How does a small protein grip a surface that is greasy and charged at once? The site here, on a peptidase propeptide and YPEB domain-containing protein from Aquificota, sets nonpolar and aromatic side chains among lysine, arginine and aspartate. A binder has to cover the greasy parts without burying a charge that has no partner, and meet the charged parts with suitable polar groups. Our binder is a nanobody, a single antibody domain that makes most of its contacts through three loops, CDR1 to CDR3. Every structure and every outcome below comes from computation; none was measured in a laboratory.

Target sequence: MLFQKSFWLNLVLLVGFSFSCPASISIEDAIRIAKPYVGEVIHSSKGQSKKTGECYYRVRGTEGTALIDAKDGKLIRFYRSR

Starting binder sequence: EVQLVESGGGLVQPGGSLRLSCTASGMISNLISMGWYRQAPGNQRELAATIVSGGFKIYADSVKGRFTISRDKNTVYLQMNSLKPEDTAVYYCHLQRLSGSGRVVDYWGQGTQVTVSS

The two are predicted to dock like this:
């Protein structure tokens, strides 16, 4: 009975993974924006700034890593691979 | 080295239209985007519309269906239709490029006032 309640609490927490920051572009769009700069994409993820609450995409590729603003598609930062 | 020259702002009645233009002078390598941000009194600067170098267009939700962004080489246009008092703001041309060293460089225009008032 107690484990049943713990299971539902964990399930609620998993369902609670909702987007709280506005995003106007998709991860696929962010990859499209980043590809000329990062090369072949290795990894991509969505993040949220703790300071501003705004969403961004991190796109890592063979030539570097780009951070793309999820609301306006602006290139926030580029780290070139060496 | 890159300069943005804006035109097209003004005073219009609600429901009216304006067309903003911005020309980037100089050599633009590794263009990322060109577009328009706006700032109303007491608010933060926010995106109105931008076009990424590959042609992908992004609009703020508040202007979708009313504003149309387009680009011809180094000139970006914003066609603003069905204007509302809430669109009153200073509109800034924005250009983003990647430098040869890989740094992100932003360029801003001086802004043009758009006033929607009866």
């Amino acid at each position: 009975m107690l484990f049943q309640k713990s299971f539902w609490l964990n399930l609620v927490l998993l369902v609670g993974f909702s987007f709280s920051c506005p995003a106007s572009i998709s991860i696929e769009d962010a990859i499209r924006i980043a590809k000329p700069y990062v090369g072949e994409v290795i990894h991509s993820s969505k993040g949220q700034s703790k300071k501003t609450g705004e969403c961004y995409y991190r796109v890592r590729g063979t030539e570097g890593t780009a951070l793309i603003d999820a609301k306006d598609g602006k290139l926030i930062r580029f780290y070139r691979s060496r | 080295e890159v300069q943005l020259v804006e035109s097209g702002g003004g005073l219009v009645q609600p429901g009216g239209s304006l067309r903003l233009s911005c020309t980037a002078s100089g050599m633009i390598s590794n263009l990322i985007s060109m577009g328009w941000y706006r700032q109303a009194p007491g608010n933060q600067r926010e995106l109105a519309a931008t076009i990424v170098s590959g042609g992908f267009k992004i609009y703020a939700d508040s202007v979708k269906g009313r504003f149309t962004i387009s680009r011809d080489k180094n000139t970006v246009y914003l066609q603003m239709n069905s204007l509302k008092p809430e669109d009153t703001a200073v509109y800034y041309c924005h250009l983003q490029r990647l430098s040869g060293s890989g740094r992100v460089v932003d360029y801003w225009g001086q802004g043009t006032q758009v006033t929607v008032s009866s």

Residues are numbered sequentially along each chain, not by an antibody scheme. In the starting model, the binder's I32 (CDR1) covers the target's Y37 and L75. V52, F56 and I58 (CDR2) lie along the helix that carries D29 and I33, and the loop residue I25. In CDR3, H94 and Q96 meet K74 and L75, while L98 and V104 cover more of the nonpolar surface. Each step mutates the reference, which is the best design so far.

### Step 1: G54V and R103Q

Adding G54V (CDR2) and R103Q (CDR3) to the binder should make binding tighter, so this pair becomes the reference. G54 has no steady contact with the target, whereas V54 lightly touches the target's P36. Residue 103 has no steady contact before or after. A likely reason is the extra nonpolar surface of valine beside proline, but the two mutations are not separated.

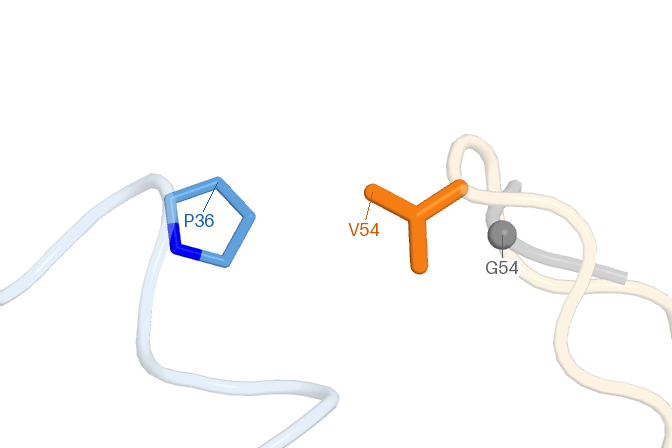
G54V beside the target's P36, with the old side chain in gray, the new one in orange and the target in blue. These views use one predicted model apiece and draw its polar contacts as dashes; the text goes by what most predictions agree on, which may be fewer bonds.

### Step 2: G100A and V104A

The binder bearing G100A and V104A, both in CDR3, is predicted to stick to the target about as well as the reference, which stays in place. V104 packs against the target's L75 and R77; the smaller A104 keeps only L75. Residue 100 touches nothing steadily in either form. Presumably the contact with L75 is the part of V104's role that counts.

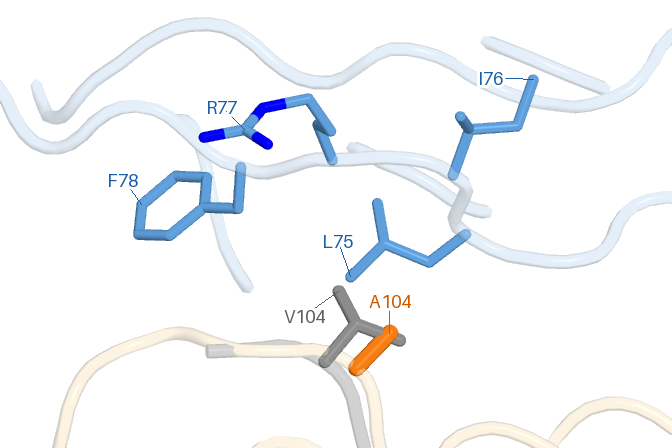
V104A near the target's L75, I76, R77 and F78.

### Step 3: I32E and D106Q

The binder is altered by I32E (CDR1) and D106Q (CDR3). Its predicted grip on the target is thereby badly loosened, and the reference is kept. I32 lies against the target's Y37 and L75. E32 still does, and even gains a hydrogen bond to the backbone of L75. Residue 106 only grazes K74 in both forms. The probable cost is a negative charge placed against a greasy patch, which one new hydrogen bond does not repay. Elsewhere, Q96 loses its packing on L75.

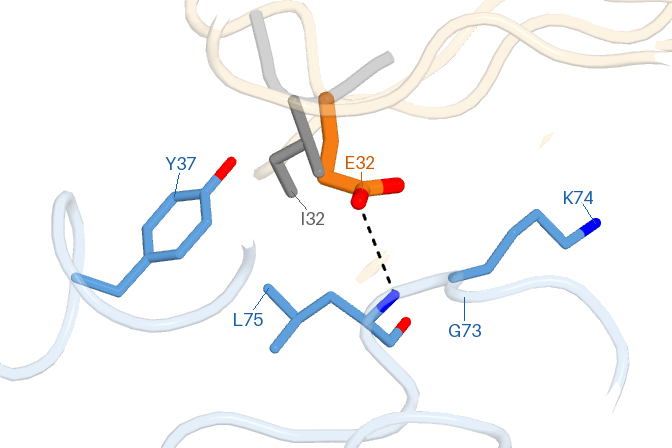
I32E near the target's Y37, G73, K74 and L75.

### Step 4: I58F and D106N

What happens to predicted binding with I58F (CDR2) and D106N (CDR3) is that it goes down, and by a lot. The reference stays. I58 packs on the target's I25, while F58 spreads over I25, I33, D72 and G73. N106 loses the faint touch on K74. So more contacts do not mean a better design. Perhaps the bulky ring forces its neighbors to shift: the binder's own Y37, in the framework, stops packing on the target's D72.

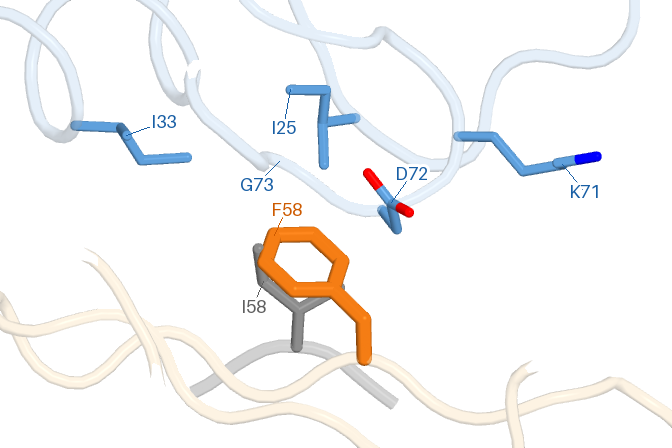
I58F near the target's I25, I33, K71, D72 and G73.

### Step 5: V52L and F56N

Adding V52L and F56N, both in CDR2, to the binder should make binding far weaker, so the reference is unchanged. L52 keeps V52's packing on the target's I33. F56 is different: it packs on D29, R32 and I33, and N56 only brushes D29 and R32. Asparagine is small and polar, so it probably cannot replace the broad nonpolar cover of phenylalanine, though V52L may contribute.

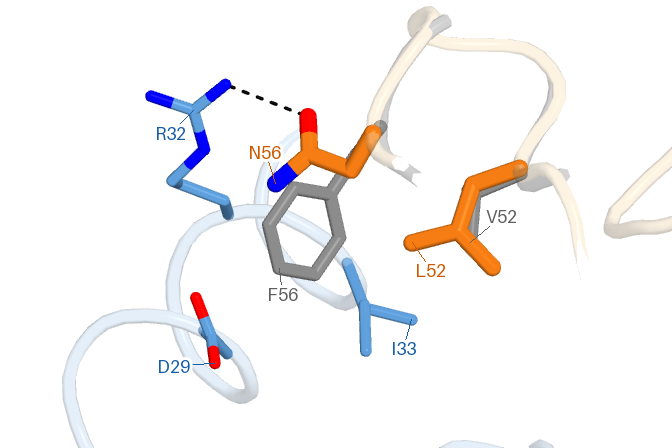
F56N and V52L near the target's D29, R32 and I33.

### Step 6: I32T and D106S

The binder bearing I32T (CDR1) and D106S (CDR3) is predicted to stick to the target about as well as the reference, which is kept. T32 still packs on the target's Y37 but lets go of L75, and S106 loses the light touch on K74. Threonine is smaller than isoleucine but, unlike the glutamate of step 3, carries no charge, which may be why this position accepts it. New contacts elsewhere, including a hydrogen bond from S53 to the backbone of I33, may also compensate.

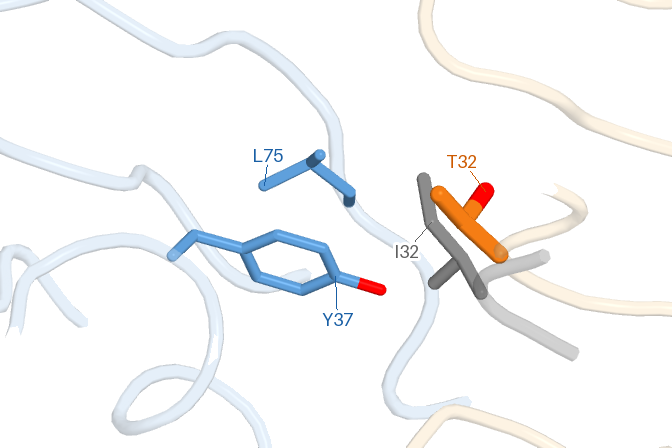
I32T near the target's Y37 and L75.

### Step 7: I32V, F56L and D106V

The binder is altered by I32V (CDR1), F56L (CDR2) and D106V (CDR3). Its predicted grip on the target is thereby kept about as it was, and so is the reference. V32 covers the target's Y37 and L75 just as I32 does. L56 holds D29 and I33 but gives up R32. V106 no longer reaches K74, and H94 stops packing there too. The swaps at 32 and 56 keep a nonpolar side chain, which probably preserves the main packing.

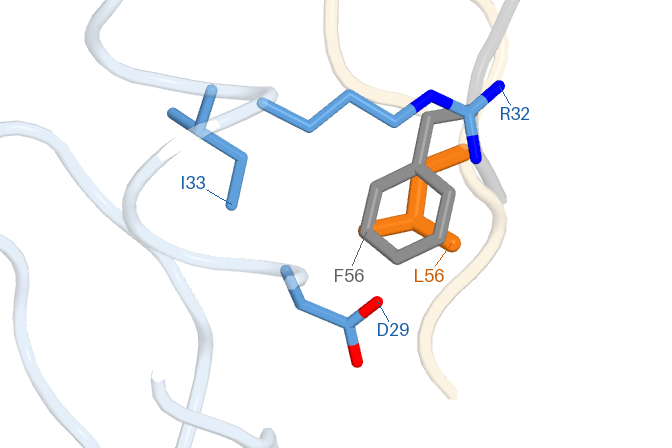
F56L near the target's D29, R32 and I33.

### Step 8: V52A, F56R and G102F

What happens to predicted binding with V52A and F56R (CDR2) and G102F (CDR3) is that it goes far down. The reference stays. V52 and F56 both pack on the target's I33, and F56 also covers D29 and R32; A52 and R56 have no steady contact. G102 grazes F78 and R80, and F102 loses even that. The whole binder moves in the model, so no single mutation can be blamed. One plausible factor is the charged arginine replacing a greasy ring.

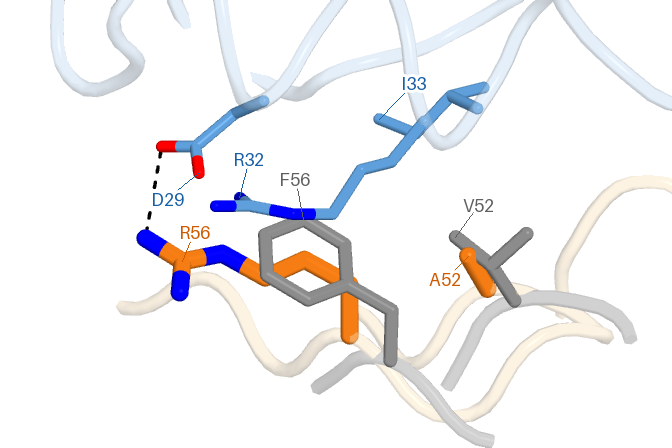
F56R and V52A near the target's D29, R32 and I33.

### Step 9: S29F, V52T and G102S

Adding S29F (CDR1), V52T (CDR2) and G102S (CDR3) to the binder should make binding tighter, and the trio becomes the reference. F29, like S29, touches nothing steadily. T52 only skims the target's I33, where V52 packs. S102 now packs on F78, and the neighboring S101 gains a backbone hydrogen bond to R80. The new CDR3 contacts with the strand may explain the gain, but the three mutations are not tested apart.

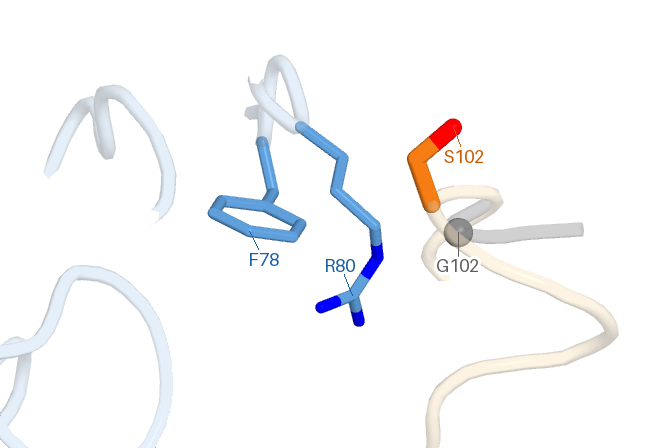
G102S near the target's F78 and R80.

### Step 10: I58S and S101I

The binder bearing I58S (CDR2) and S101I (CDR3) is predicted to stick to the target far worse than the reference, which remains. In the reference, I58 packs on the target's I33, and S101 packs on R80 and bonds to it through its backbone. The model places neither replacement reliably. Serine is small and polar, so it probably cannot supply isoleucine's nonpolar cover; the share due to S101I is unknown.

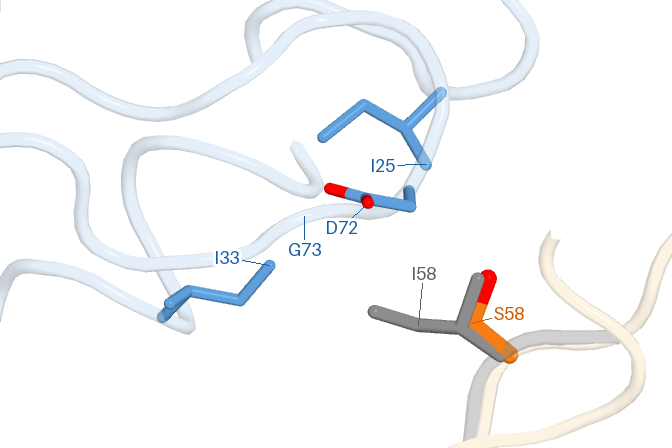
I58S, laid onto the earlier design's pose, near the target's I25, I33, D72 and G73.

### Step 11: G100A and V104A

The binder is altered by G100A and V104A in CDR3, the pair from step 2, now on a newer reference. Its predicted grip on the target is thereby kept about as it was, and the reference does not change. A104 packs on the target's L75, as V104 does here, and residue 100 still makes no steady contact. The hydrogen bond to R80 passes from S101's backbone to S102. Alanine is apparently nonpolar enough to cover L75.

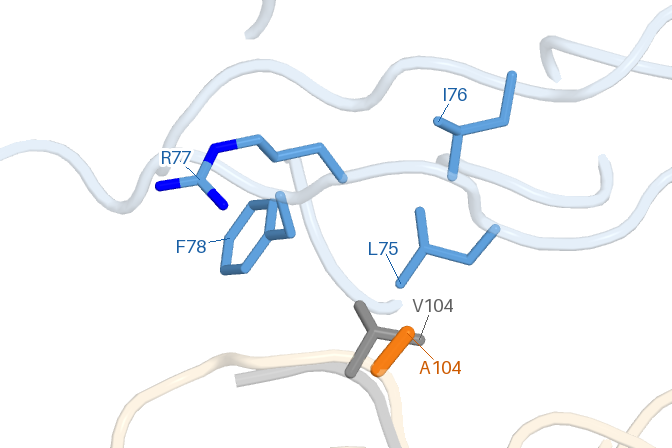
V104A near the target's L75, I76, R77 and F78.

### Step 12: S99R and V104A

What happens to predicted binding with S99R and V104A, both in CDR3, is that it goes down. The reference stays. A104 again keeps the packing on the target's L75, and neither S99 nor R99 has a steady contact, so the contacts do not explain the loss. V104A is tolerated twice alongside G100A, which turns suspicion toward S99R without proving it.

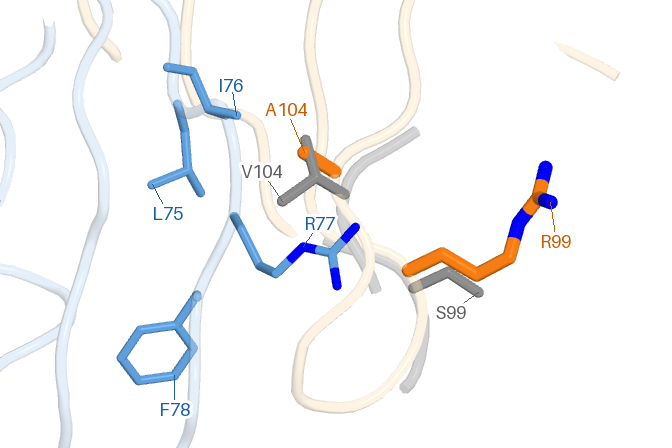
V104A and S99R near the target's L75, I76, R77 and F78.

### Step 13: I58P and S102H

Adding I58P (CDR2) and S102H (CDR3) to the binder should make binding far weaker, so the reference is retained. I58 packs on the target's I33 and S102 on F78; the model gives no dependable position for P58 or H102. Proline is rigid and may disturb the loop, but S102H could also be at fault.

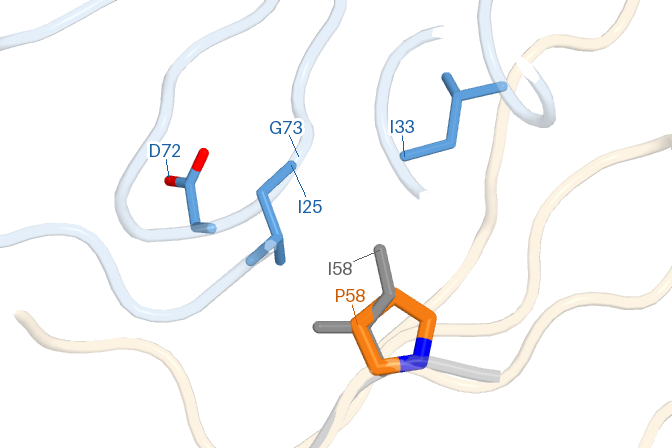
I58P, laid onto the earlier design's pose, near the target's I25, I33, D72 and G73.

### Step 14: H94N and Q96D

The binder bearing H94N and Q96D, both in CDR3, is predicted to stick to the target far worse than the reference, which stands. H94 packs on the target's K74, and N94 hydrogen-bonds to it instead. Q96 packs on L75 and bonds to its backbone; D96 gives up both for a salt bridge with K74. Attractive as that charge pairing looks, it probably does not make up for losing L75. S102 also loses F78.

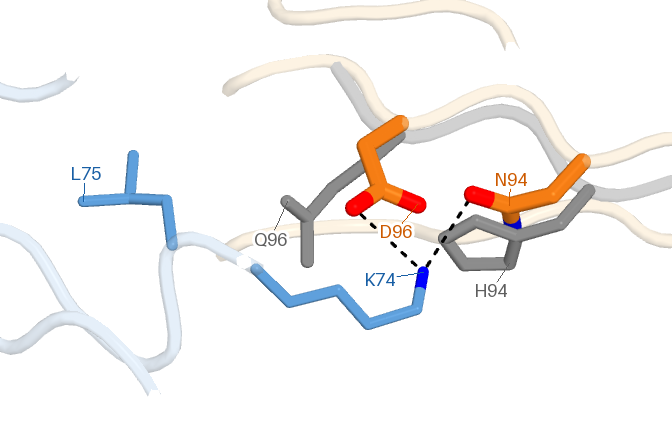
Q96D and H94N near the target's K74 and L75.

### Step 15: F56Y and I58L

The binder is altered by F56Y and I58L in CDR2. Its predicted grip on the target is thereby kept about as it was, and the reference holds. Y56 packs on the target's D29 and R32 and adds a hydrogen bond to D29, but leaves I33. L58 covers I33 along with I25 and D29. Both replacements stay close to the originals in size and greasiness, which probably explains the tolerance.

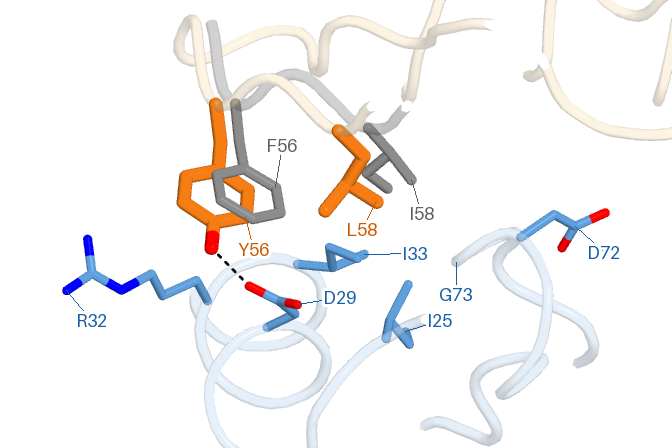
F56Y and I58L near the target's I25, D29, R32, I33, D72 and G73.

### Step 16: S53Y and S101Q

What happens to predicted binding with S53Y (CDR2) and S101Q (CDR3) is that it stays about put, as does the reference. S53 only brushes the target's Y37, and Y53 has no steady contact. Q101 keeps S101's packing on R80 and its backbone hydrogen bond, and adds a second bond to R80. That extra polar contact brings no predicted gain, perhaps because R80 is already well met.

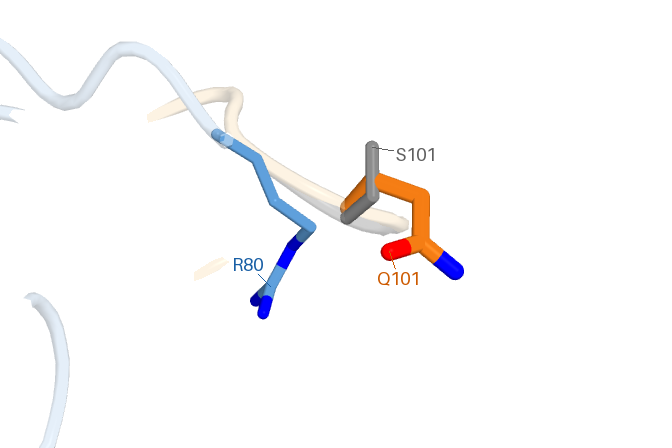
S101Q near the target's R80.

### Step 17: T50S and Q96L

Adding T50S (CDR2) and Q96L (CDR3) to the binder should make binding far weaker, and the reference stays. T50 lightly touches the target's D72, and S50 does not. Q96 packs on L75 and bonds to its backbone; L96 does neither and only grazes I33, as the whole binder shifts. Leucine's side chain cannot hydrogen-bond, which may be what releases L75.

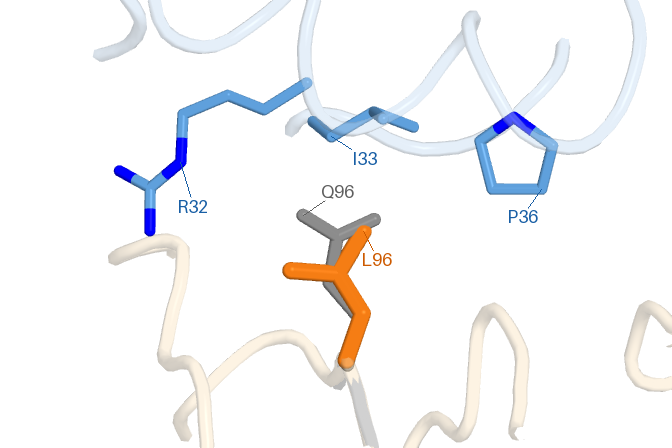
Q96L, with the old binder laid onto the new pose, near the target's R32, I33 and P36.

### What this target wants from a binder

The best design is the reference set at step 9, which carries G54V, R103Q, S29F, V52T and G102S. It is predicted to bind far better than the start, through an interface modelled with moderate confidence.

Final binder sequence: EVQLVESGGGLVQPGGSLRLSCTASGMIFNLISMGWYRQAPGNQRELAATITSVGFKIYADSVKGRFTISRDKNTVYLQMNSLKPEDTAVYYCHLQRLSGSSQVVDYWGQGTQVTVSS

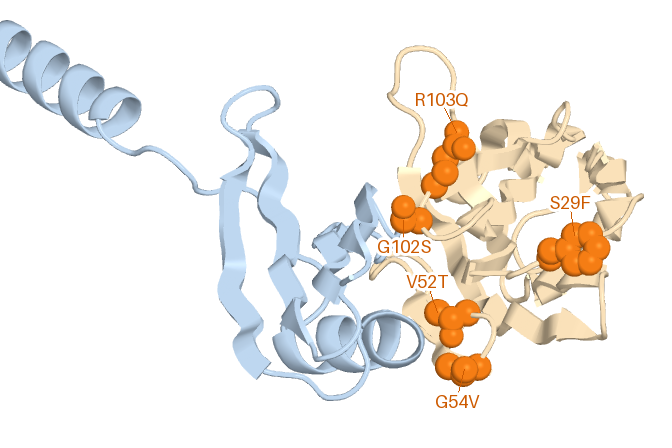
The whole final complex, with the target in pale blue, the binder in pale orange and the side chains that differ from the start as orange spheres.

The predictions favor a nonpolar core with polar contacts around it. Position 32 suits an uncharged side chain against the target's Y37: isoleucine, valine and threonine all serve, while glutamate appears only in a much worse design. Position 56 wants a sizeable, largely nonpolar side chain over D29 and its neighbors; phenylalanine, leucine and tyrosine serve, and asparagine and arginine appear only in failing combinations. Position 58 favors isoleucine or leucine. Phenylalanine, serine and proline there all coincide with large predicted losses, though always with a partner mutation.

In CDR3, glutamine at 96 looks valuable because it both packs on L75 and bonds to its backbone. Both replacements lose that pairing and fare far worse, again in company. Position 104 needs only a small nonpolar side chain on L75. Serines at 101 and 102 suit R80 and F78, and glutamine also works at 101.

Avoid putting a charge against the greasy patch, trading the L75 contacts for a salt bridge with K74, or counting contacts as if each were a gain. Since most mutations were tested in groups, treat these lessons as strong hints, not settled rules.